The target is an archaeal nucleotidyltransferase domain-containing protein.

Target sequence: MSKRKTSTISIKQMLEEIKTRLVSTFDPKKIILFGSYAWGDPREASDLDLYIIMKSADPPHRRTVKVVDILWDLLEEQDMDILVVTPEELETQLHKGDPFVKEIIERGEILYERDNE

Starting minibinder sequence: MNFFNYYIVRIKKDTRDLLFELRRRMEEKFGDSASEEEIIDALEVIIFAVQQSKDKDEAKEILREFIEALQ

This is the structural model for those sequences.
Amino acid sequence: MSKRKTSTISIKQMLEEIKTRLVSTFDPKKIILFGSYAWGDPREASDLDLYIIMKSADPPHRRTVKVVDILWDLLEEQDMDILVVTPEELETQLHKGDPFVKEIIERGEILYERDNE
Amino acid sequence: MNFFNYYIVRIKKDTRDLLFELRRRMEEKFGDSASEEEIIDALEVIIFAVQQSKDKDEAKEILREFIEALQ
């Protein structure tokens, strides 16, 4: 019986694959890694926490499910928390001083940012 | 913060296997007759129900009920 880990490829390889799929499918403005993999001890972290900023006409739950669908096979290997916001929603959250969003923006690791946005 | 439009989908080991089993059964049962949008519609309902659960045990029961409904 093989020893199971939450990722059989490196986390770095996993993040590159996530970035590639999301960029090619959704053309996001920004992808941010937050939580323990970004600012905690990766050895104790079990989840990849992803904050994705993209234009969308879908309500929050539907656009997030579309992202889950694109990443489906990766989710078999790795627990993830996925949050998808529009630029307008981000601006609103920041104006209201949302401490959760503020921490993600201030402490998160930017995995991808569109050059002219 | 209850009315902010952001929404976190948490796919965790405790419910992941059941969610993957449910999708596999949906694809087996409806494969060629279901469009990609119909699969997304179904996943949206299922994931929303799981996210509204109080704890992981209730989430697992919800997933098992969906799986039973496909039999």

All structures and binding outcomes described here come from computed models of the complex, not from measurements.

With the starting binder as the working design, what does Phe20Met/Arg23Val/Glu37Ile do in its first and second helices? Predicted affinity is far lower. Phe20 lay against the target's Trp72, Leu75 and Glu76, while Arg23 and Glu37 formed salt bridges with target Asp69 and Arg62. The mutant cannot be placed reliably, perhaps because nonpolar side chains cannot replace those charge pairs.

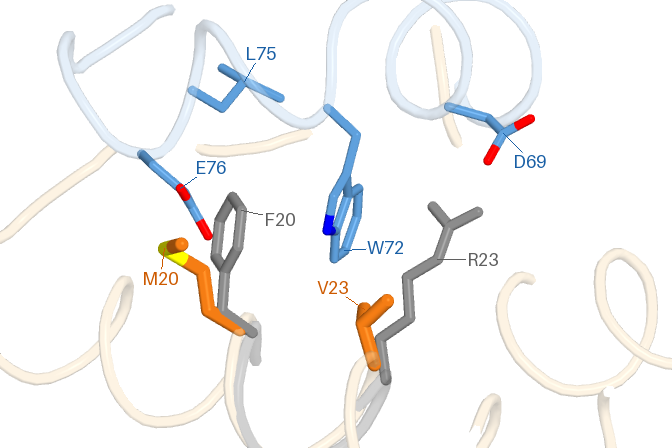
Phe20Met/Arg23Val is laid onto the earlier pose near target Asp69 and Trp72, with old side chains gray, new ones orange and target residues blue. Here and below, any dashes link polar atoms that lie close in one sampled model; the discussion ignores those that don't recur across predictions.

How does Ile8Arg, in the binder's strand, fare? It scores about level with the working design and is not kept. Arginine gains a salt bridge to target Asp81 but gives up isoleucine's contact with target Phe100, and the binder's Lys12 loses its own bridge to Asp81. Gains and losses seem to cancel.

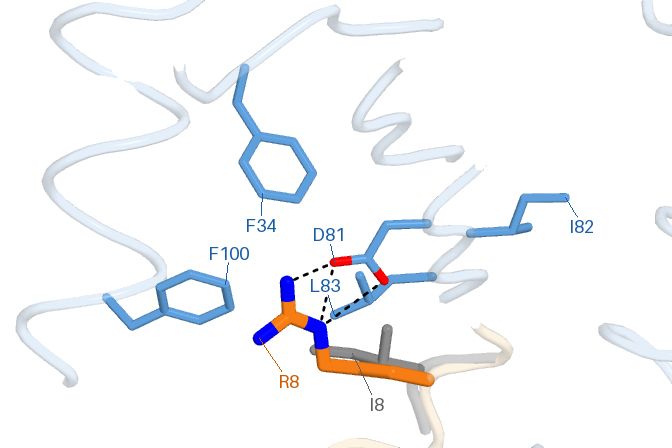
Ile8Arg is shown with target Asp81, Leu83 and Phe100.

What comes of Phe4Pro/Lys12Arg/Ile40Leu, in two loops and the second helix? This mutant is expected to be a much weaker binder. Phe4 touched target Gln93, Lys96 and Asp98, Lys12 paired with target Asp47 and Asp81, and Ile40 rested on a target helix. No dependable complex emerges to show which replacement matters.

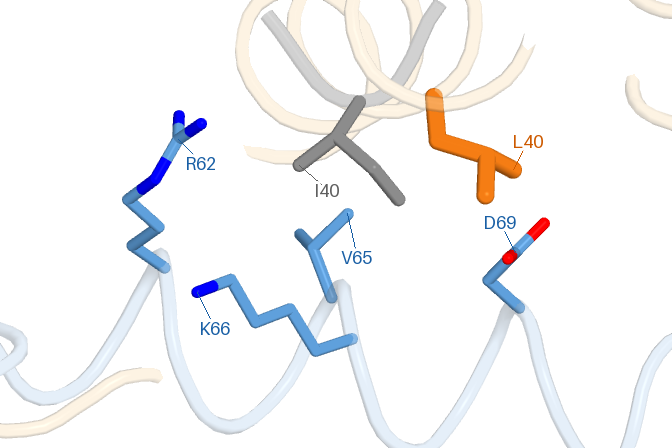
Ile40Leu is overlaid on the earlier pose beside target Val65, Lys66 and Asp69.

What about Tyr7Ser, in the loop before the strand? It scores far below the working design. The tyrosine leaned on the target's Pro60, His61 and Thr64. Serine is probably too small to cover that surface, and the binder's placement becomes uncertain.

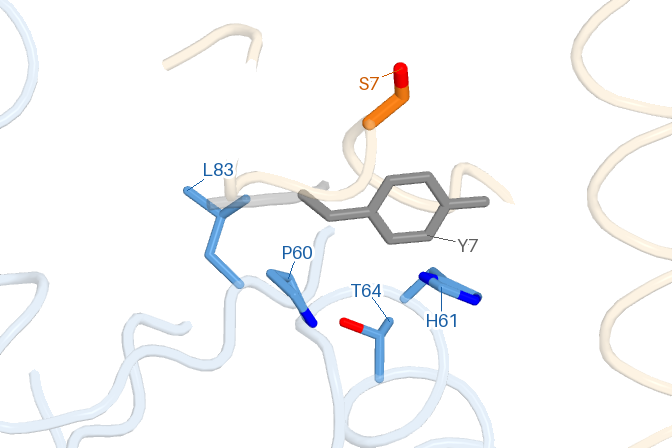
Tyr7Ser appears with target Pro60, His61 and Thr64.

What follows from Leu43Ile in the second helix? Predicted affinity is much lower. Leu43 met the target's Trp72, and the mutant has no trustworthy binding mode. Isoleucine is just as hydrophobic but branches nearer the backbone, so shape or helix stability may be the issue.

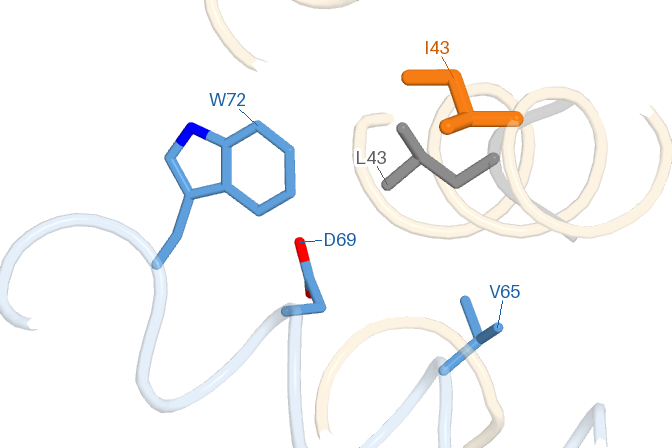
Leu43Ile is superimposed on the earlier pose near target Val65, Asp69 and Trp72.

Where does Phe4Asn/Asp41Tyr/Glu44Tyr, in the opening loop and second helix, leave the binder? It is expected to bind far more weakly. Asp41 and Glu44 both formed salt bridges with target Arg62, which tyrosines cannot do, and the Phe4 ring goes too. The model is too uncertain to separate these losses.

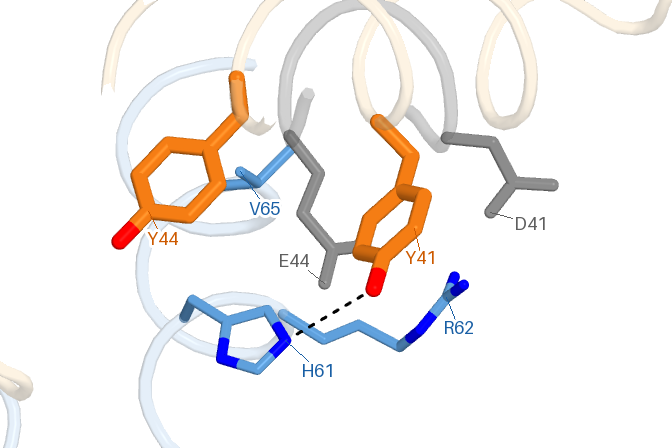
Asp41Tyr/Glu44Tyr is drawn with target His61, Arg62 and Val65.

How does Ile8Leu/Ile11Arg/Arg23Leu, in the strand and first helix, compare? It scores far below the working design, with no reliable placement. Ile11 lay against target Leu75, a nonpolar spot that probably suits arginine poorly, and leucine cannot keep Arg23's salt bridge to target Asp69.

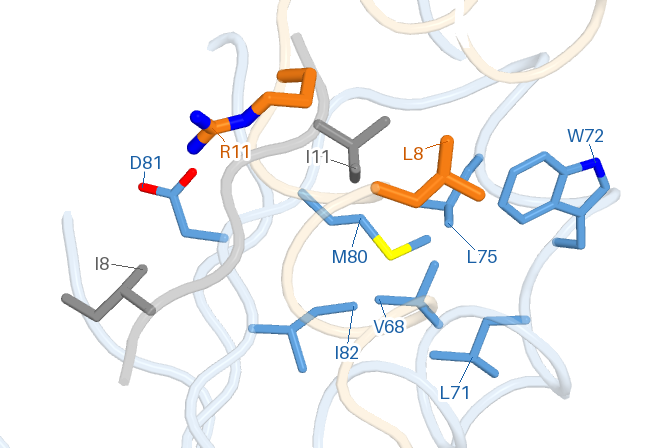
Ile8Leu/Ile11Arg is laid onto the earlier pose by target Trp72, Leu75, Met80 and Asp81.

What does Lys13Tyr do at the start of the first helix? Predicted affinity is far lower, and the bound arrangement is unclear. Lys13 hydrogen-bonded to target Asp79 through its backbone, which tyrosine could also do, so the contacts do not explain this result.

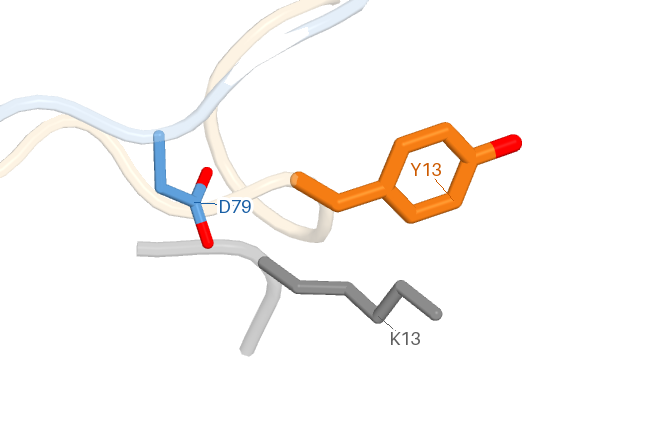
Lys13Tyr is shown beside target Asp79.

What happens with Ile8Arg/Phe20Ile/Glu44Ala, spread over the strand and two helices? Predicted affinity is higher, and this becomes the working design. Arg8 pairs with target Asp81, Ile20 keeps only target Trp72, and Ala44 touches target His61 without the old bridge to Arg62. The binder's Ile11 now reaches Trp72, and its Lys12 trades a bridge to target Asp47 for one to Asp79. Since Ile8Arg alone was neutral, the gain presumably needs at least one of the smaller side chains.

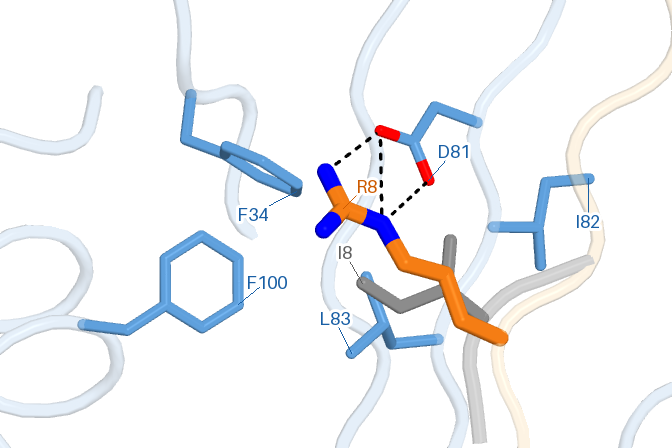
Ile8Arg appears among target Asp81, Ile82, Leu83 and Phe100.

How does the binder respond to Glu37Asp in its second helix? It scores far above the working design and takes its place. Glutamate touched the target's Arg62 but bridged only to Lys66, whereas aspartate bridges to both, despite sitting near the like charge of target Asp58. The binder's Ile11, Lys13 and Leu43 also gain contacts with target Met80, Glu77 and Trp72, respectively, suggesting that the shorter acid lets the whole binder settle closer.

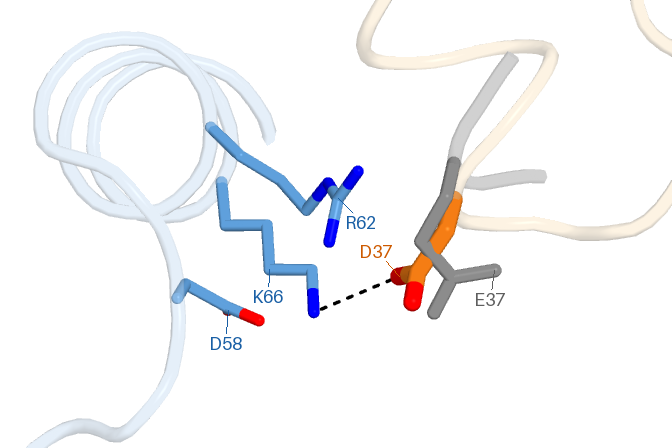
Glu37Asp is drawn with target Asp58, Arg62 and Lys66.

What is the effect of Tyr7Ser/Arg8Ile/Ala44Glu, which changes the loop and restores two starting residues? A much weaker binder is expected. Ser7 makes a backbone hydrogen bond to target Thr64 but lacks tyrosine's contact with Pro60. Glu44 regains its bridge to target Arg62, while binder positions 8 and 12 lose theirs to Asp81 and Asp79. Tyr7Ser was harmful alone, making it a plausible contributor.

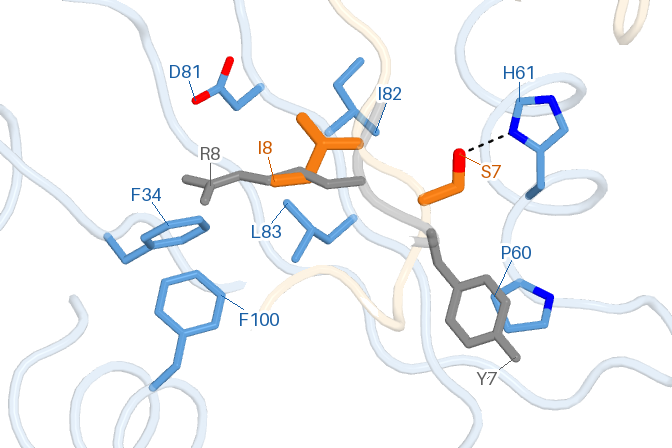
Tyr7Ser/Arg8Ile is shown with target Pro60, His61, Asp81 and Leu83.

And Arg23Glu, in the first helix? Predicted affinity is far lower. Arginine lay against the target's Trp72 and paired with its Asp69. The mutant finds no convincing pose, probably because an attraction to that acid becomes a repulsion.

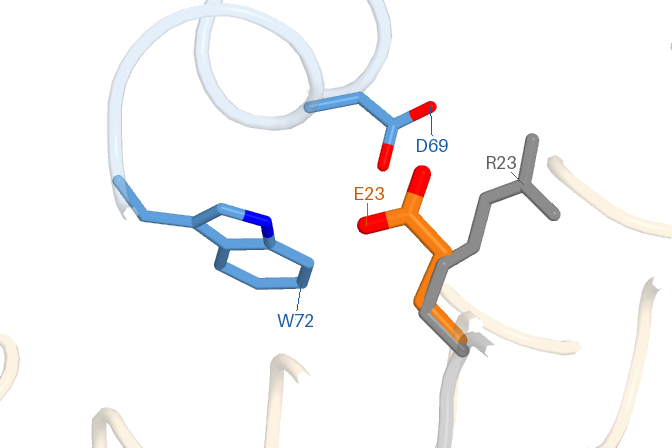
Arg23Glu is overlaid on the earlier pose near target Asp69 and Trp72.

What does Tyr6Pro/Tyr7Asn/Ile11Val do in the loop and strand? This mutant is expected to be a stronger binder and is carried forward. Tyr6 had no consistent partner by now, but Pro6 rests on the target's Pro60 and His61 and makes a backbone hydrogen bond to Thr64. Asn7 leaves Pro60 to hydrogen-bond with target Glu89 and the backbone of Val84, apparently extending the pairing between binder and target strands. Val11 loses target Val68 but keeps Trp72 and Met80. The individual shares of the gain are unknown.

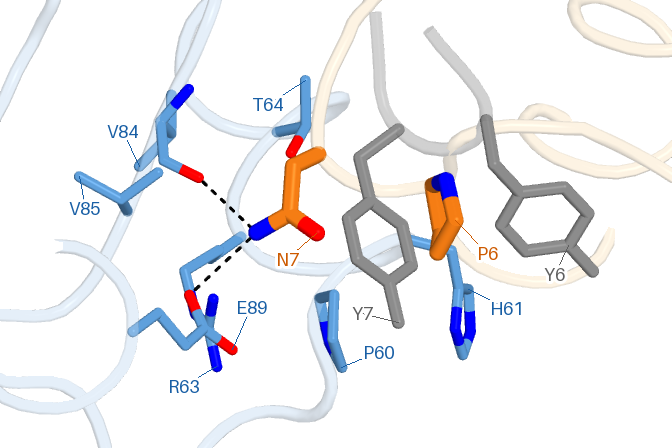
Tyr6Pro/Tyr7Asn appears with target Pro60, His61, Thr64, Val84 and Glu89.

How does Arg8Lys/Ile40Val/Ala44Phe, in the strand and second helix, turn out? It scores below the working design. Lys8 loses the target's Asp81 and Phe100, although binder Arg10 picks up a bridge to Asp81. Val40 no longer reaches target Asp69, and Phe44 touches the same residues as alanine. The binder's Ile47 loses target Val65 and Trp72, hinting at a helix seated less snugly.

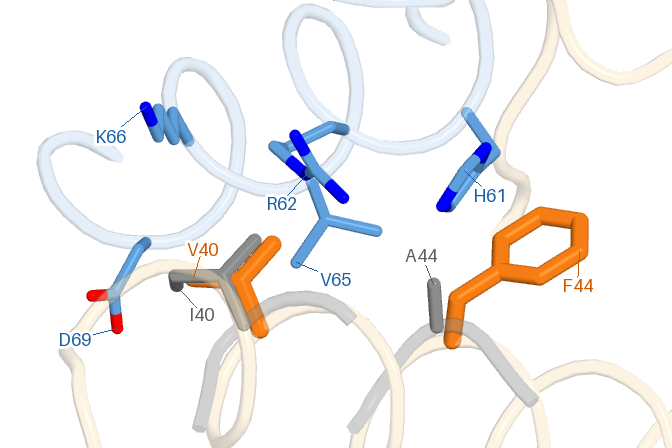
Ile40Val/Ala44Phe is drawn beside target His61, Val65 and Asp69.

What results from Lys13Pro/Arg16Tyr/Arg23Asp, all in the first helix? Predicted affinity is much lower, and no credible complex forms in the model. Arg16 hydrogen-bonded to the backbone of target Leu75 and Glu76, which tyrosine is unlikely to reproduce. Aspartate at position 23 would also face the like charge of target Asp69.

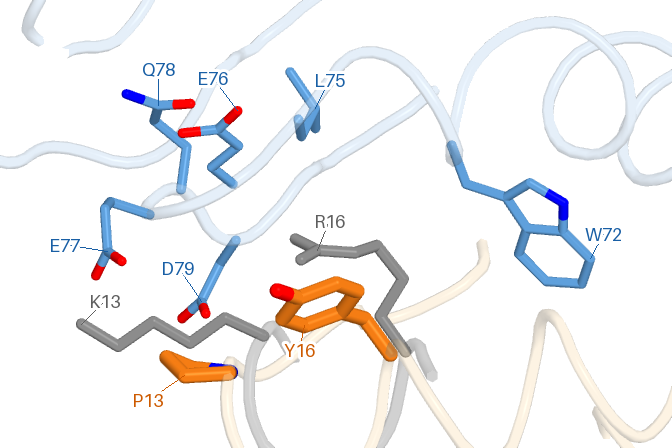
Lys13Pro/Arg16Tyr is superimposed on the earlier pose near target Leu75, Glu76, Glu77 and Asp79.

What about Asn7Met, in the loop before the strand? It scores far below the working design. Methionine touches target Pro60, but the hydrogen bonds to target Val84 and Glu89 vanish, as do the contacts of the binder's Pro6. Asparagine's polar amide therefore seems to hold this loop in place.

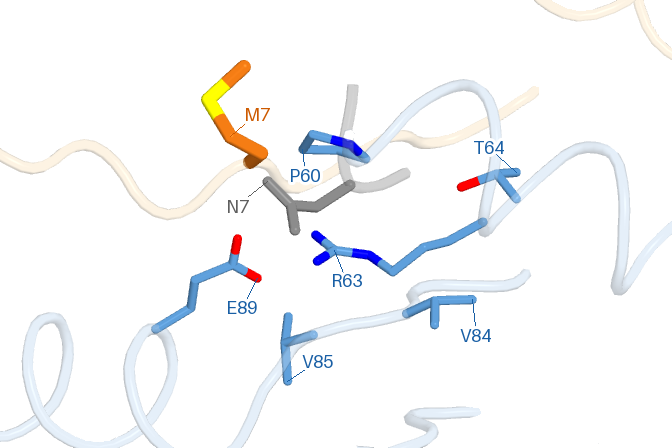
Asn7Met is shown with target Pro60, Val84 and Glu89.

How does Lys13Arg/Arg16Lys/Ile47Thr, across the two helices, fare? Far weaker binding is predicted. Arg13 loses contact with target Glu77, and Lys16 keeps the hydrogen bond to target Leu75 but not to Glu76. The more polar Thr47 lets go of target Val65 and Trp72. Preserving charge is apparently not enough to preserve the fit.

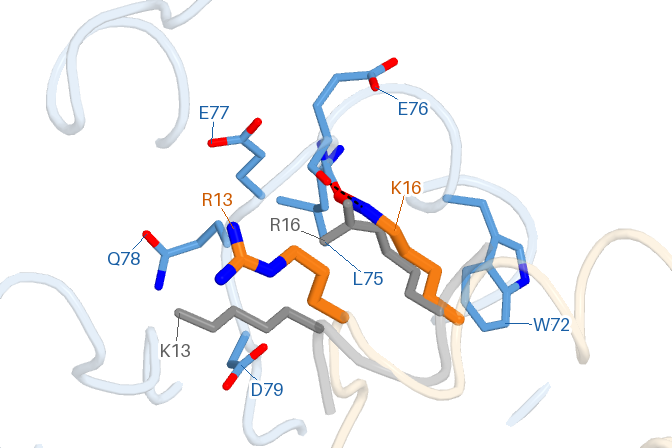
Lys13Arg/Arg16Lys appears beside target Leu75, Glu76, Glu77 and Asp79.

What comes of Ile20Phe/Arg23Asn/Ile40Asn, in the same helices? Predicted affinity is far lower, and the binder's position is left unresolved. Ile20 touched target Trp72, as the starting phenylalanine did. The asparagines are likelier causes, since one removes the charge facing target Asp69 and the other puts a polar group against target Val65.

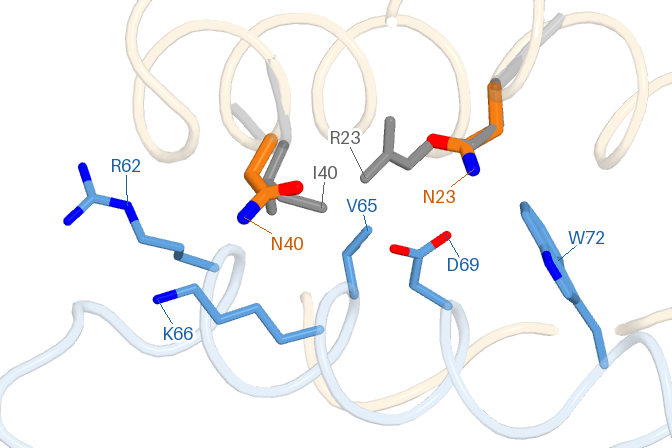
Arg23Asn/Ile40Asn is laid onto the earlier pose by target Val65, Asp69 and Trp72.

What happens with Lys12Asn/Arg16Trp/Ile40His, in a loop and two helices? The mutant scores far below the working design. Asn12 only grazes target Asp79, where lysine formed a salt bridge. Trp16 covers the same residues as arginine without its hydrogen bonds, and binder Val11 loses its packing against target Trp72 and Met80. His40 trades contact with target Arg62 for a hydrogen bond to Asp69, which seems too little to compensate.

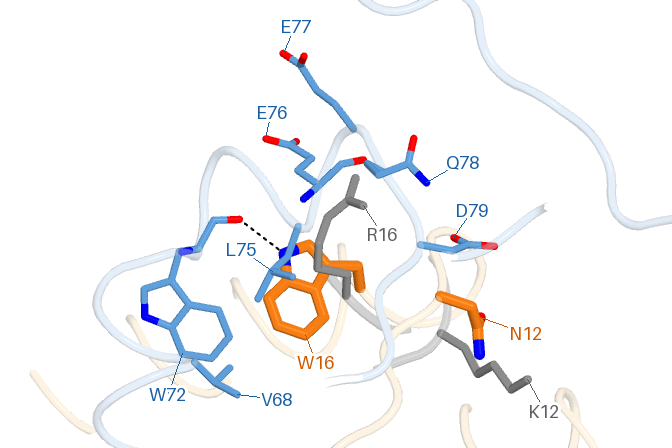
Lys12Asn/Arg16Trp is drawn with target Trp72, Leu75, Glu76 and Asp79.

The best design overall carries Tyr6Pro/Tyr7Asn/Ile8Arg/Ile11Val/Phe20Ile/Glu37Asp/Glu44Ala, and its predicted affinity is far higher than that of the starting binder.

Final sequence: MNFFNPNRVRVKKDTRDLLIELRRRMEEKFGDSASEDEIIDALAVIIFAVQQSKDKDEAKEILREFIEALQ

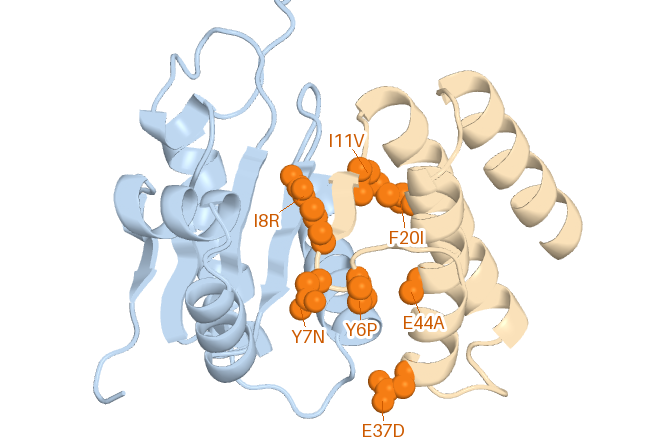
The final complex shows the target in pale blue and the binder in pale orange, with side chains that differ from the start as orange spheres.

The predictions favor a binder that pairs a strand with the target's Met80 to Val84 and lays two helices against the target surface from His61 to Glu76. In and around the binder's strand, they favor proline at 6 with a hydrogen-bonding asparagine at 7, compact nonpolar side chains at 9 and 11, and positive ones at 8 and 12 facing target Asp81 and Asp79.

Around the target's Trp72 and Val65, the models favor aliphatic side chains at binder positions 19, 20, 40, 43 and 47, with alanine sufficient at 44. Charged binder residues frame this patch: Arg16 reaches the backbone of target Leu75 and Glu76, Arg23 pairs with target Asp69, and Asp37 and Asp41 meet target Arg62. The short acid at 37, which also engages target Lys66, gives the clearest single gain.

The predictions argue against an acid at 23, serine or methionine at 7, tyrosine at 13 and isoleucine at 43. Replacing Arg16 or Ile40 also looks unfavorable, though that evidence comes only from combined replacements.